The starting design was an 87-residue minibinder that lay against its target, a putative bacterial tRNA (cytidine(34)-2'-O)-methyltransferase, mainly through its second helix. All structures and outcomes here came from computational prediction, with no assay behind them.

Target sequence: MLFNIVLVEPEIPANTGNIARTCSVTGCSLHLVKPLGFSIEDKYLKRAGLDYWNTLDINLYNNLDDFLAKTNPALLYYATTKAKRGFTEIAYPTGAYFVFGKETKGLPEMLLRKEQERCIRVPMGFQARSLNLSNTVAIVVYEAFRQHGFQGLS

Starting design: SSLLEEVRKLGLIDSMLFVNLMVLFAEVKQGEVSVEKAIKVLRKLKKEYKNAKVRFGGETISFPEAMDRLIEALKEYGKEKEAEENQ

Computed backbone of the complex, before any changes:
């Protein structure tokens, strides 16, 4: 397993579900930082899903401080539209963590100011405001895999 | 196998229902949700989706039966935890 996807206080179930599929097919670990904007008591439409959940590793954290205390800061990269560096301008180590904020507000500003050198941006067109969270995650994950020759993928 | 491995046997299931089941079982392992509370949740799901079919390992079975298998995994976990605490 090469990479880790971290969702800090994710709000929209469809995004988390799509990201879980991306993690499952790539072998990435998924990390969820509470509070979550969805629960087991939500109603779900029955439909065909992914057959192969057996590789998906999900880790749960009480809050952002809990997550940060349990991870190596040298492996953390923070996705934000405000980053100076594009996501292709950094060489990602094996075991890198890609940290994404909540859909409505992104990551806490104090964290981003403190960690500016670890922030990465997905470039967008001049008039664009943002990408859907699940799309941004997929783009970053596959760049990380591209750097490593798509190891474990075929 | 571990509690989370039992949940991973589920297939052809809504992705968010799967994620929430994984979260529930992770909370049980963390001690934040009791085995008894988790069983209650699964019994509620069993009733809500009584007519659904899913994959479980290499089989296609009813959703209620899949929930029963997960309930048994929770019960076994509870017994193992009690045995470890008594040693």

Along that helix, the binder's M16, F18, L21, M22 and V23 met largely nonpolar parts of the target, while N20, E27 and Q30 made polar contacts. From the first helix, R8 formed a salt bridge with target D57, and from the third, V41 and L45 rested on target I40. Mutations below always refer to the binder.

## Mutant 1

M16L/L17M/V19F/L21W altered the second helix. M16 had nestled among target P13, T16, G17, F38 and Y44, and L21 against target I40, while L17 and V19 made only light contact.

The predicted effect was strongly negative, and the starting sequence remained the working design. No reliable binding mode emerged. The new aromatic rings may have been too bulky, or branched leucine may have fitted less well than flexible methionine.

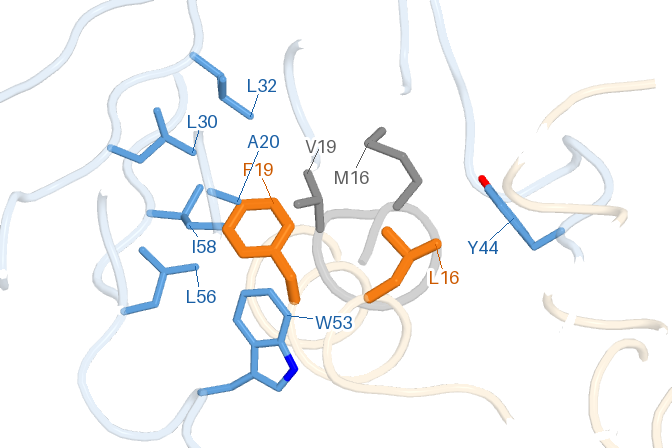
V19F and M16L laid onto the earlier pose near target A20, Y44 and W53, with old side chains gray, new ones orange and target residues blue. Throughout, dashed lines are the polar contacts of just the one model drawn; the text counts only contacts that most of the models share.

## Mutant 2

In I13F/S15I/E32Q/V41W, the loop residues I13 and E32 had only grazed the target. S15 had sat against target G17 and W53, and V41 against target I40.

This mutant underperformed in silico and could not be placed with confidence. Glycine lets a partner approach closely, so isoleucine may have been crowded opposite target G17, although either new ring could also have interfered.

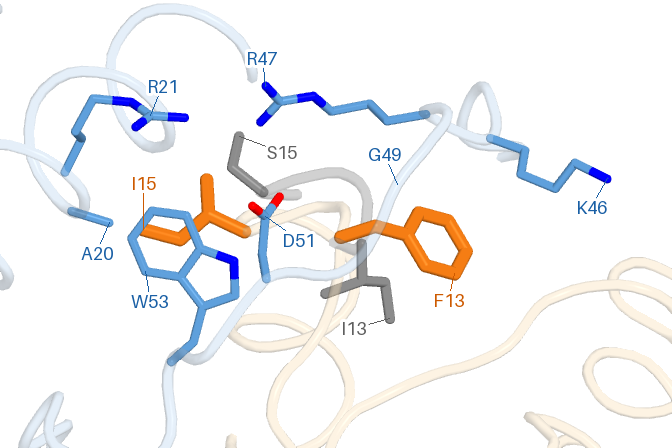
S15I and I13F near target R21, R47 and W53.

## Mutant 3

F18L/M22L changed two hydrophobic residues of the second helix. F18 had lain against target W53 and L56, and M22 against target I58.

The pair was far inferior by the score, and its pose was uncertain. Both sites stayed nonpolar, which suggested that shape mattered too: leucine has neither phenylalanine's flat face nor methionine's reach.

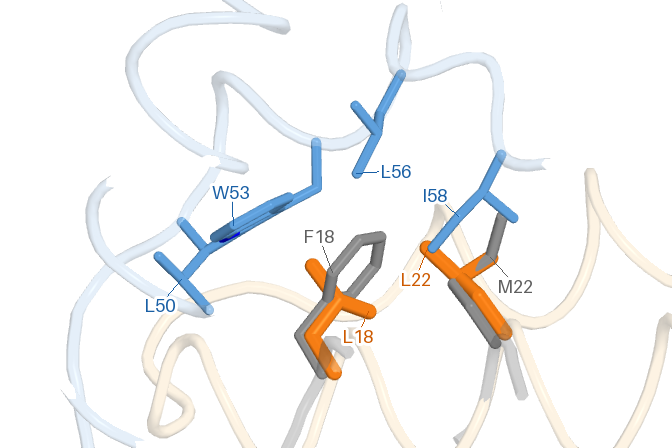
F18L and M22L beside target W53, L56 and I58.

## Mutant 4

I13L/F18E/L45M/E48R also replaced the ring beside target W53 and L56. I13 had made glancing contacts, binder L45 had leaned on target I40, and E48 in the third helix had no steady partner.

The modelled interaction became much weaker, with no dependable pose. A carboxylate is costly to bury against nonpolar residues, making F18E a plausible but unproven cause.

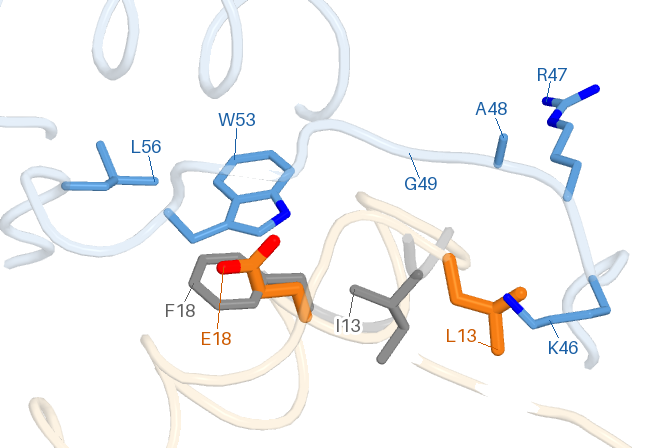
I13L and F18E laid onto the earlier pose near target R47, W53 and L56.

## Mutant 5

D14F/M16I/L17I/E32T combined changes to three lightly touching residues with one to M16, which had contacted target P13, F38 and Y44, among others.

These mutations were expected to hurt badly, and the binder found no convincing position. As in mutant 1, a shorter, branched residue may have been unable to fill methionine's place.

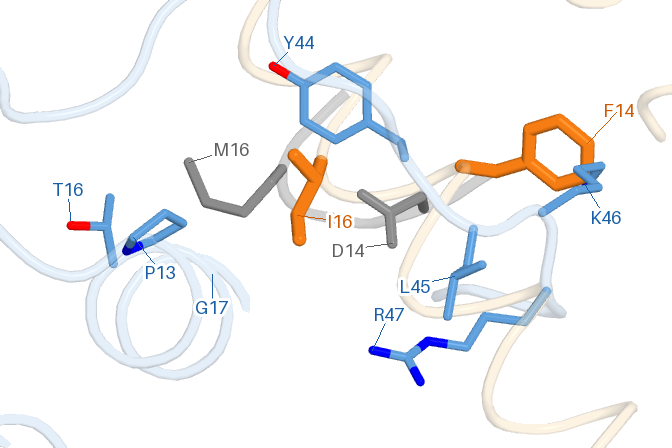
M16I and D14F laid onto the earlier pose near target P13, Y44 and R47.

## Mutant 6

V19I/V23E/E27L/Q30R ran along the second helix. V19 had brushed the target, and V23 had met target L36 and L60. E27 had formed a salt bridge with target K34, and Q30 a hydrogen bond to the backbone of target L60.

The mutant fell far behind in silico, without a settled pose. Putting a charge beside two leucines while removing the partner of a lysine probably mismatched both sites.

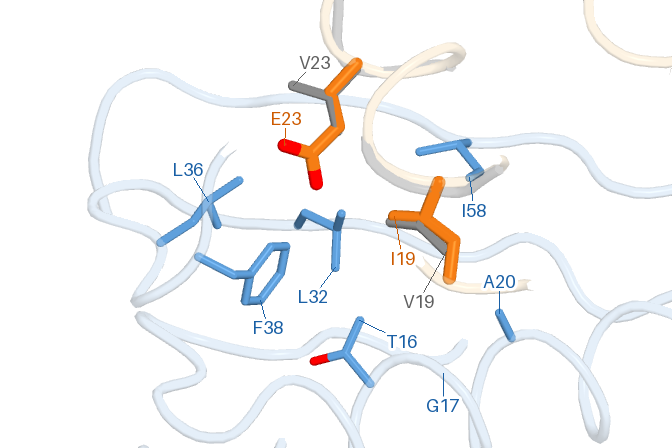
V19I and V23E laid onto the earlier pose near target L32, L36 and F38.

## Mutant 7

S15I/L17M/V23W/Q30V revisited S15 beside target G17, L17 near target I40, V23 between target L36 and L60, and the hydrogen-bonding Q30.

By the score it was markedly inferior, and its placement was unreliable. Tryptophan may have overfilled valine's space, and the valine side chain at 30 could not donate a hydrogen bond.

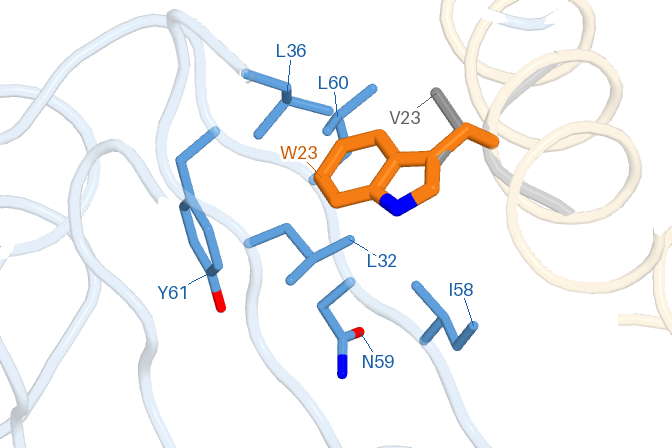
V23W laid onto the earlier pose near target L32, L36 and L60.

## Mutant 8

L12F/N20L changed a loop residue that had skimmed target R47, L50 and D51, and a helix residue that had touched target S39 and I40 and hydrogen-bonded to target Y44.

The predicted effect was negative, so the starting design stayed in place. F12 lay on target L50 and made a backbone hydrogen bond with target D51. L20 contacted target F38, S39, I40 and L45, but the bond to Y44 was gone. The added nonpolar contact may not have repaid that loss.

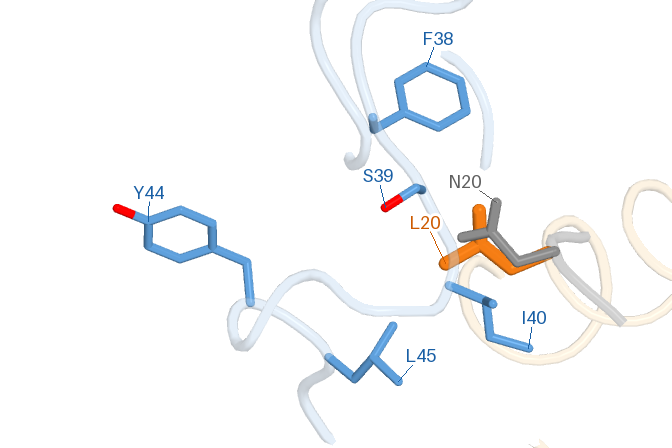
N20L among target F38, I40, Y44 and L45.

## Mutant 9

L12N/N20S altered the same two residues, the leucine near target L50 and the asparagine bonded to target Y44.

The modelled interaction grew much stronger, and this became the working design. N12 formed a backbone-to-backbone hydrogen bond with target L50. S20 kept both the contact with target I40 and the bond to Y44, while binder V19 now settled against target F38. Serine may have allowed a closer fit while still satisfying the tyrosine, though neither mutation was tried alone.

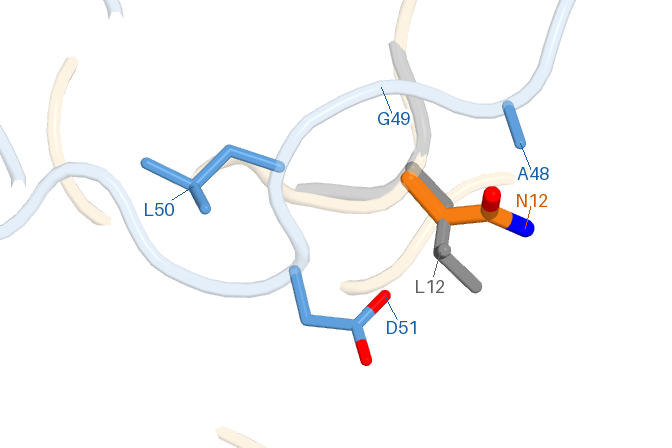
L12N beside target G49, L50 and D51.

## Mutant 10

L4M/D14E changed two peripheral residues. L4, in the first helix, had just reached target I58, and D14 had lightly touched target Y44, L45 and R47.

Although chemically conservative, the pair underperformed severely in silico and gave no trustworthy pose. Such faint contacts did not explain the result.

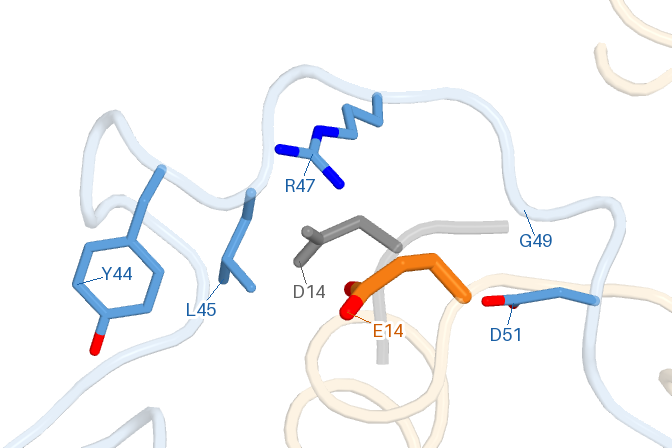
D14E near target Y44, L45 and R47.

## Mutant 11

In R8S/N12H, R8 had touched target N54 and L56, hydrogen-bonded to the L56 backbone and paired with target D57. N12 had made the backbone bond to target L50.

A large negative effect was predicted, and the binding mode became uncertain. Serine lacks arginine's length and charge, so it probably could not keep those contacts; histidine may also have disturbed the loop.

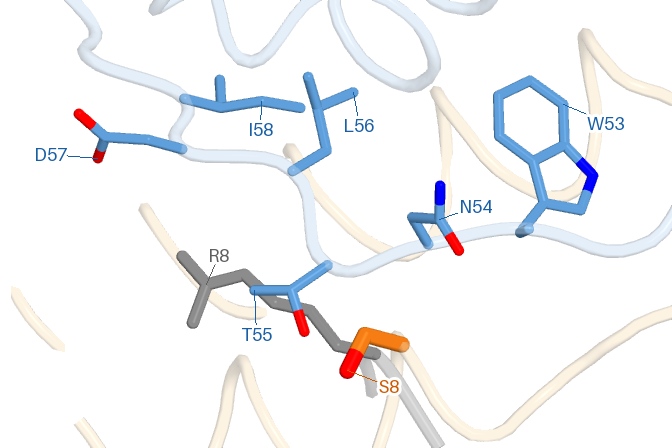
R8S near target N54, L56 and D57.

## Mutant 12

L4M/L17P replaced L4, at the fringe of target I58, and L17, which in the working design rested on target Y44.

The modelled interaction weakened sharply, leaving no clear pose. Proline would have removed leucine's reach and might have distorted the helix, but L4M was shared with mutant 10 and could also have been responsible.

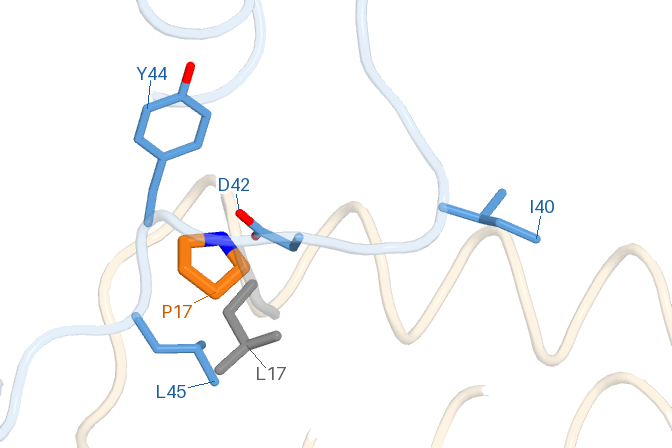
L17P near target I40, D42 and Y44.

## Mutant 13

R8I/S20I/V23L/V41Y touched all three helices. R8 had bonded to target L56 and D57, and S20 to target Y44. V23 had contacted target L36 and L60, and V41 target I40.

The combination was expected to hurt greatly, and no confident placement was found. Neither isoleucine could supply the side-chain hydrogen bonds it displaced, a likely cost consistent with mutants 8 and 11.

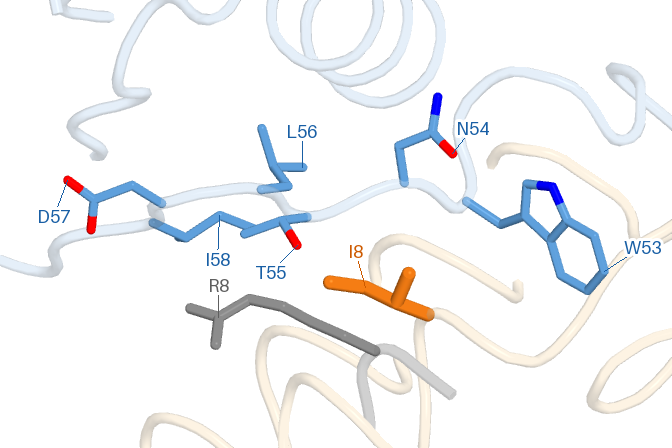
R8I near target N54, L56 and D57.

## Mutant 14

In I13V/S15P/A26I/E48K, I13 had grazed target W53, and S15 had met target G17 and W53 and hydrogen-bonded to target R21. A26, in the second helix, had touched target L60, and E48 now had a salt bridge with target K43.

This mutant outperformed the working design in silico and replaced it. V13 remained peripheral, and P15 kept the contacts with target G17 and W53 without the hydrogen bond. I26 reached target I58 as well as L60. K48 lost the salt bridge but still touched target K43 and bonded to the backbone of target E41 and D42.

Compact proline often suits the start of a helix, isoleucine extended the nonpolar contact, and lysine can donate hydrogen bonds to backbone carbonyls. Any of these could have contributed.

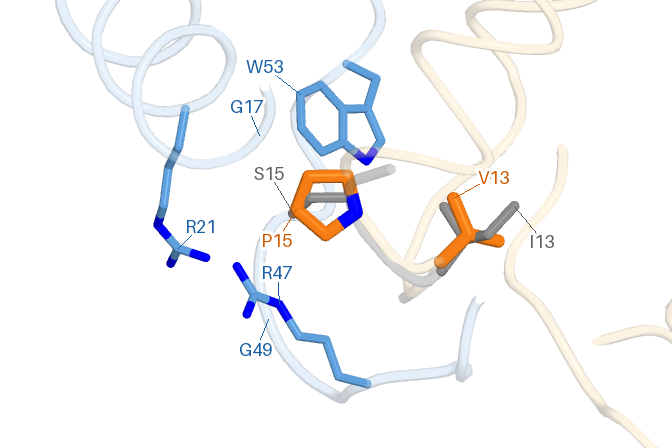
S15P and I13V near target G17, R21 and W53.

## Mutant 15

L10T/K53H changed a loop leucine that had barely reached target W53 and a strand lysine with no steady target contact.

The result was much inferior by the score, so mutant 14 was retained. T10 still brushed target W53, and H53 made no lasting contact, so the interface offered no explanation.

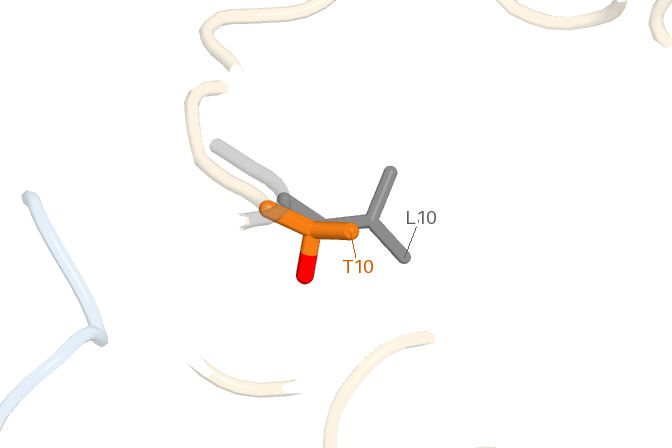
L10T, with no target residue close enough to be drawn.

## Mutant 16

R8F/L45Y replaced R8, which had touched target N54 and bonded to the backbone of target L56, and binder L45, which had lain on target I40.

The predicted effect was heavily negative, with no credible pose. Phenylalanine, like serine and isoleucine before it, probably could not stand in for arginine's long, hydrogen-bonding side chain. Tyrosine may also have crowded target I40.

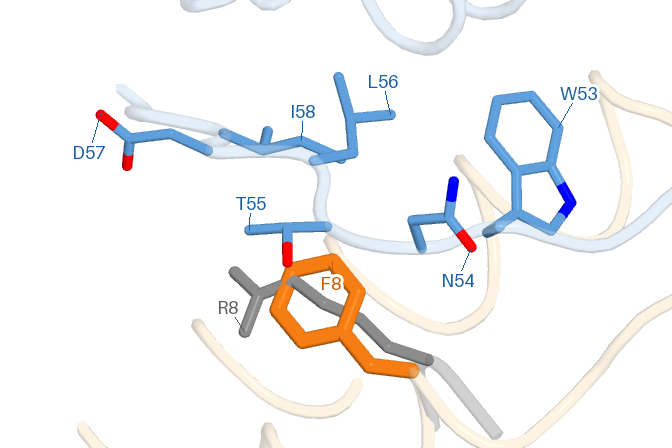
R8F near target N54, L56 and D57.

## What the predictions favored

The best design was mutant 14, which carried L12N/I13V/S15P/N20S/A26I/E48K relative to the start. It was far superior to the starting design by the score, and its interface was predicted with confidence.

Final design: SSLLEEVRKLGNVDPMLFVSLMVLFIEVKQGEVSVEKAIKVLRKLKKKYKNAKVRFGGETISFPEAMDRLIEALKEYGKEKEAEENQ

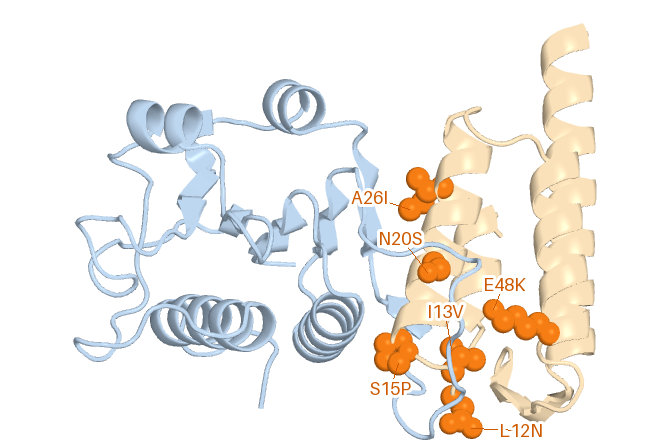
The whole final complex, with the target pale blue, the binder pale orange and side chains that differ from the start as orange spheres.

The predictions favored a closely fitted nonpolar face on the second helix: flexible M16 among target P13, F38 and Y44, aromatic F18 against target W53 and L56, and compact P15 opposite target G17. Further along, M22, V23 and I26 covered target I58, L36 and L60, while L21, V41 and L45 of the binder gathered around target I40.

Around this face, they favored specific polar partners: R8 for the backbone of target L56, small S20 for target Y44, E27 for target K34, Q30 for the backbone of target L60, and K48 for that of target E41 and D42.

Because mutations always came in groups, these preferences remained inferences. The models argued against charges at binder positions 18 and 23, branched replacements for M16, bulky rings at 19, 21, 23 and 41, and the exchange of hydrogen-bonding side chains at 8, 20 and 30 for nonpolar ones.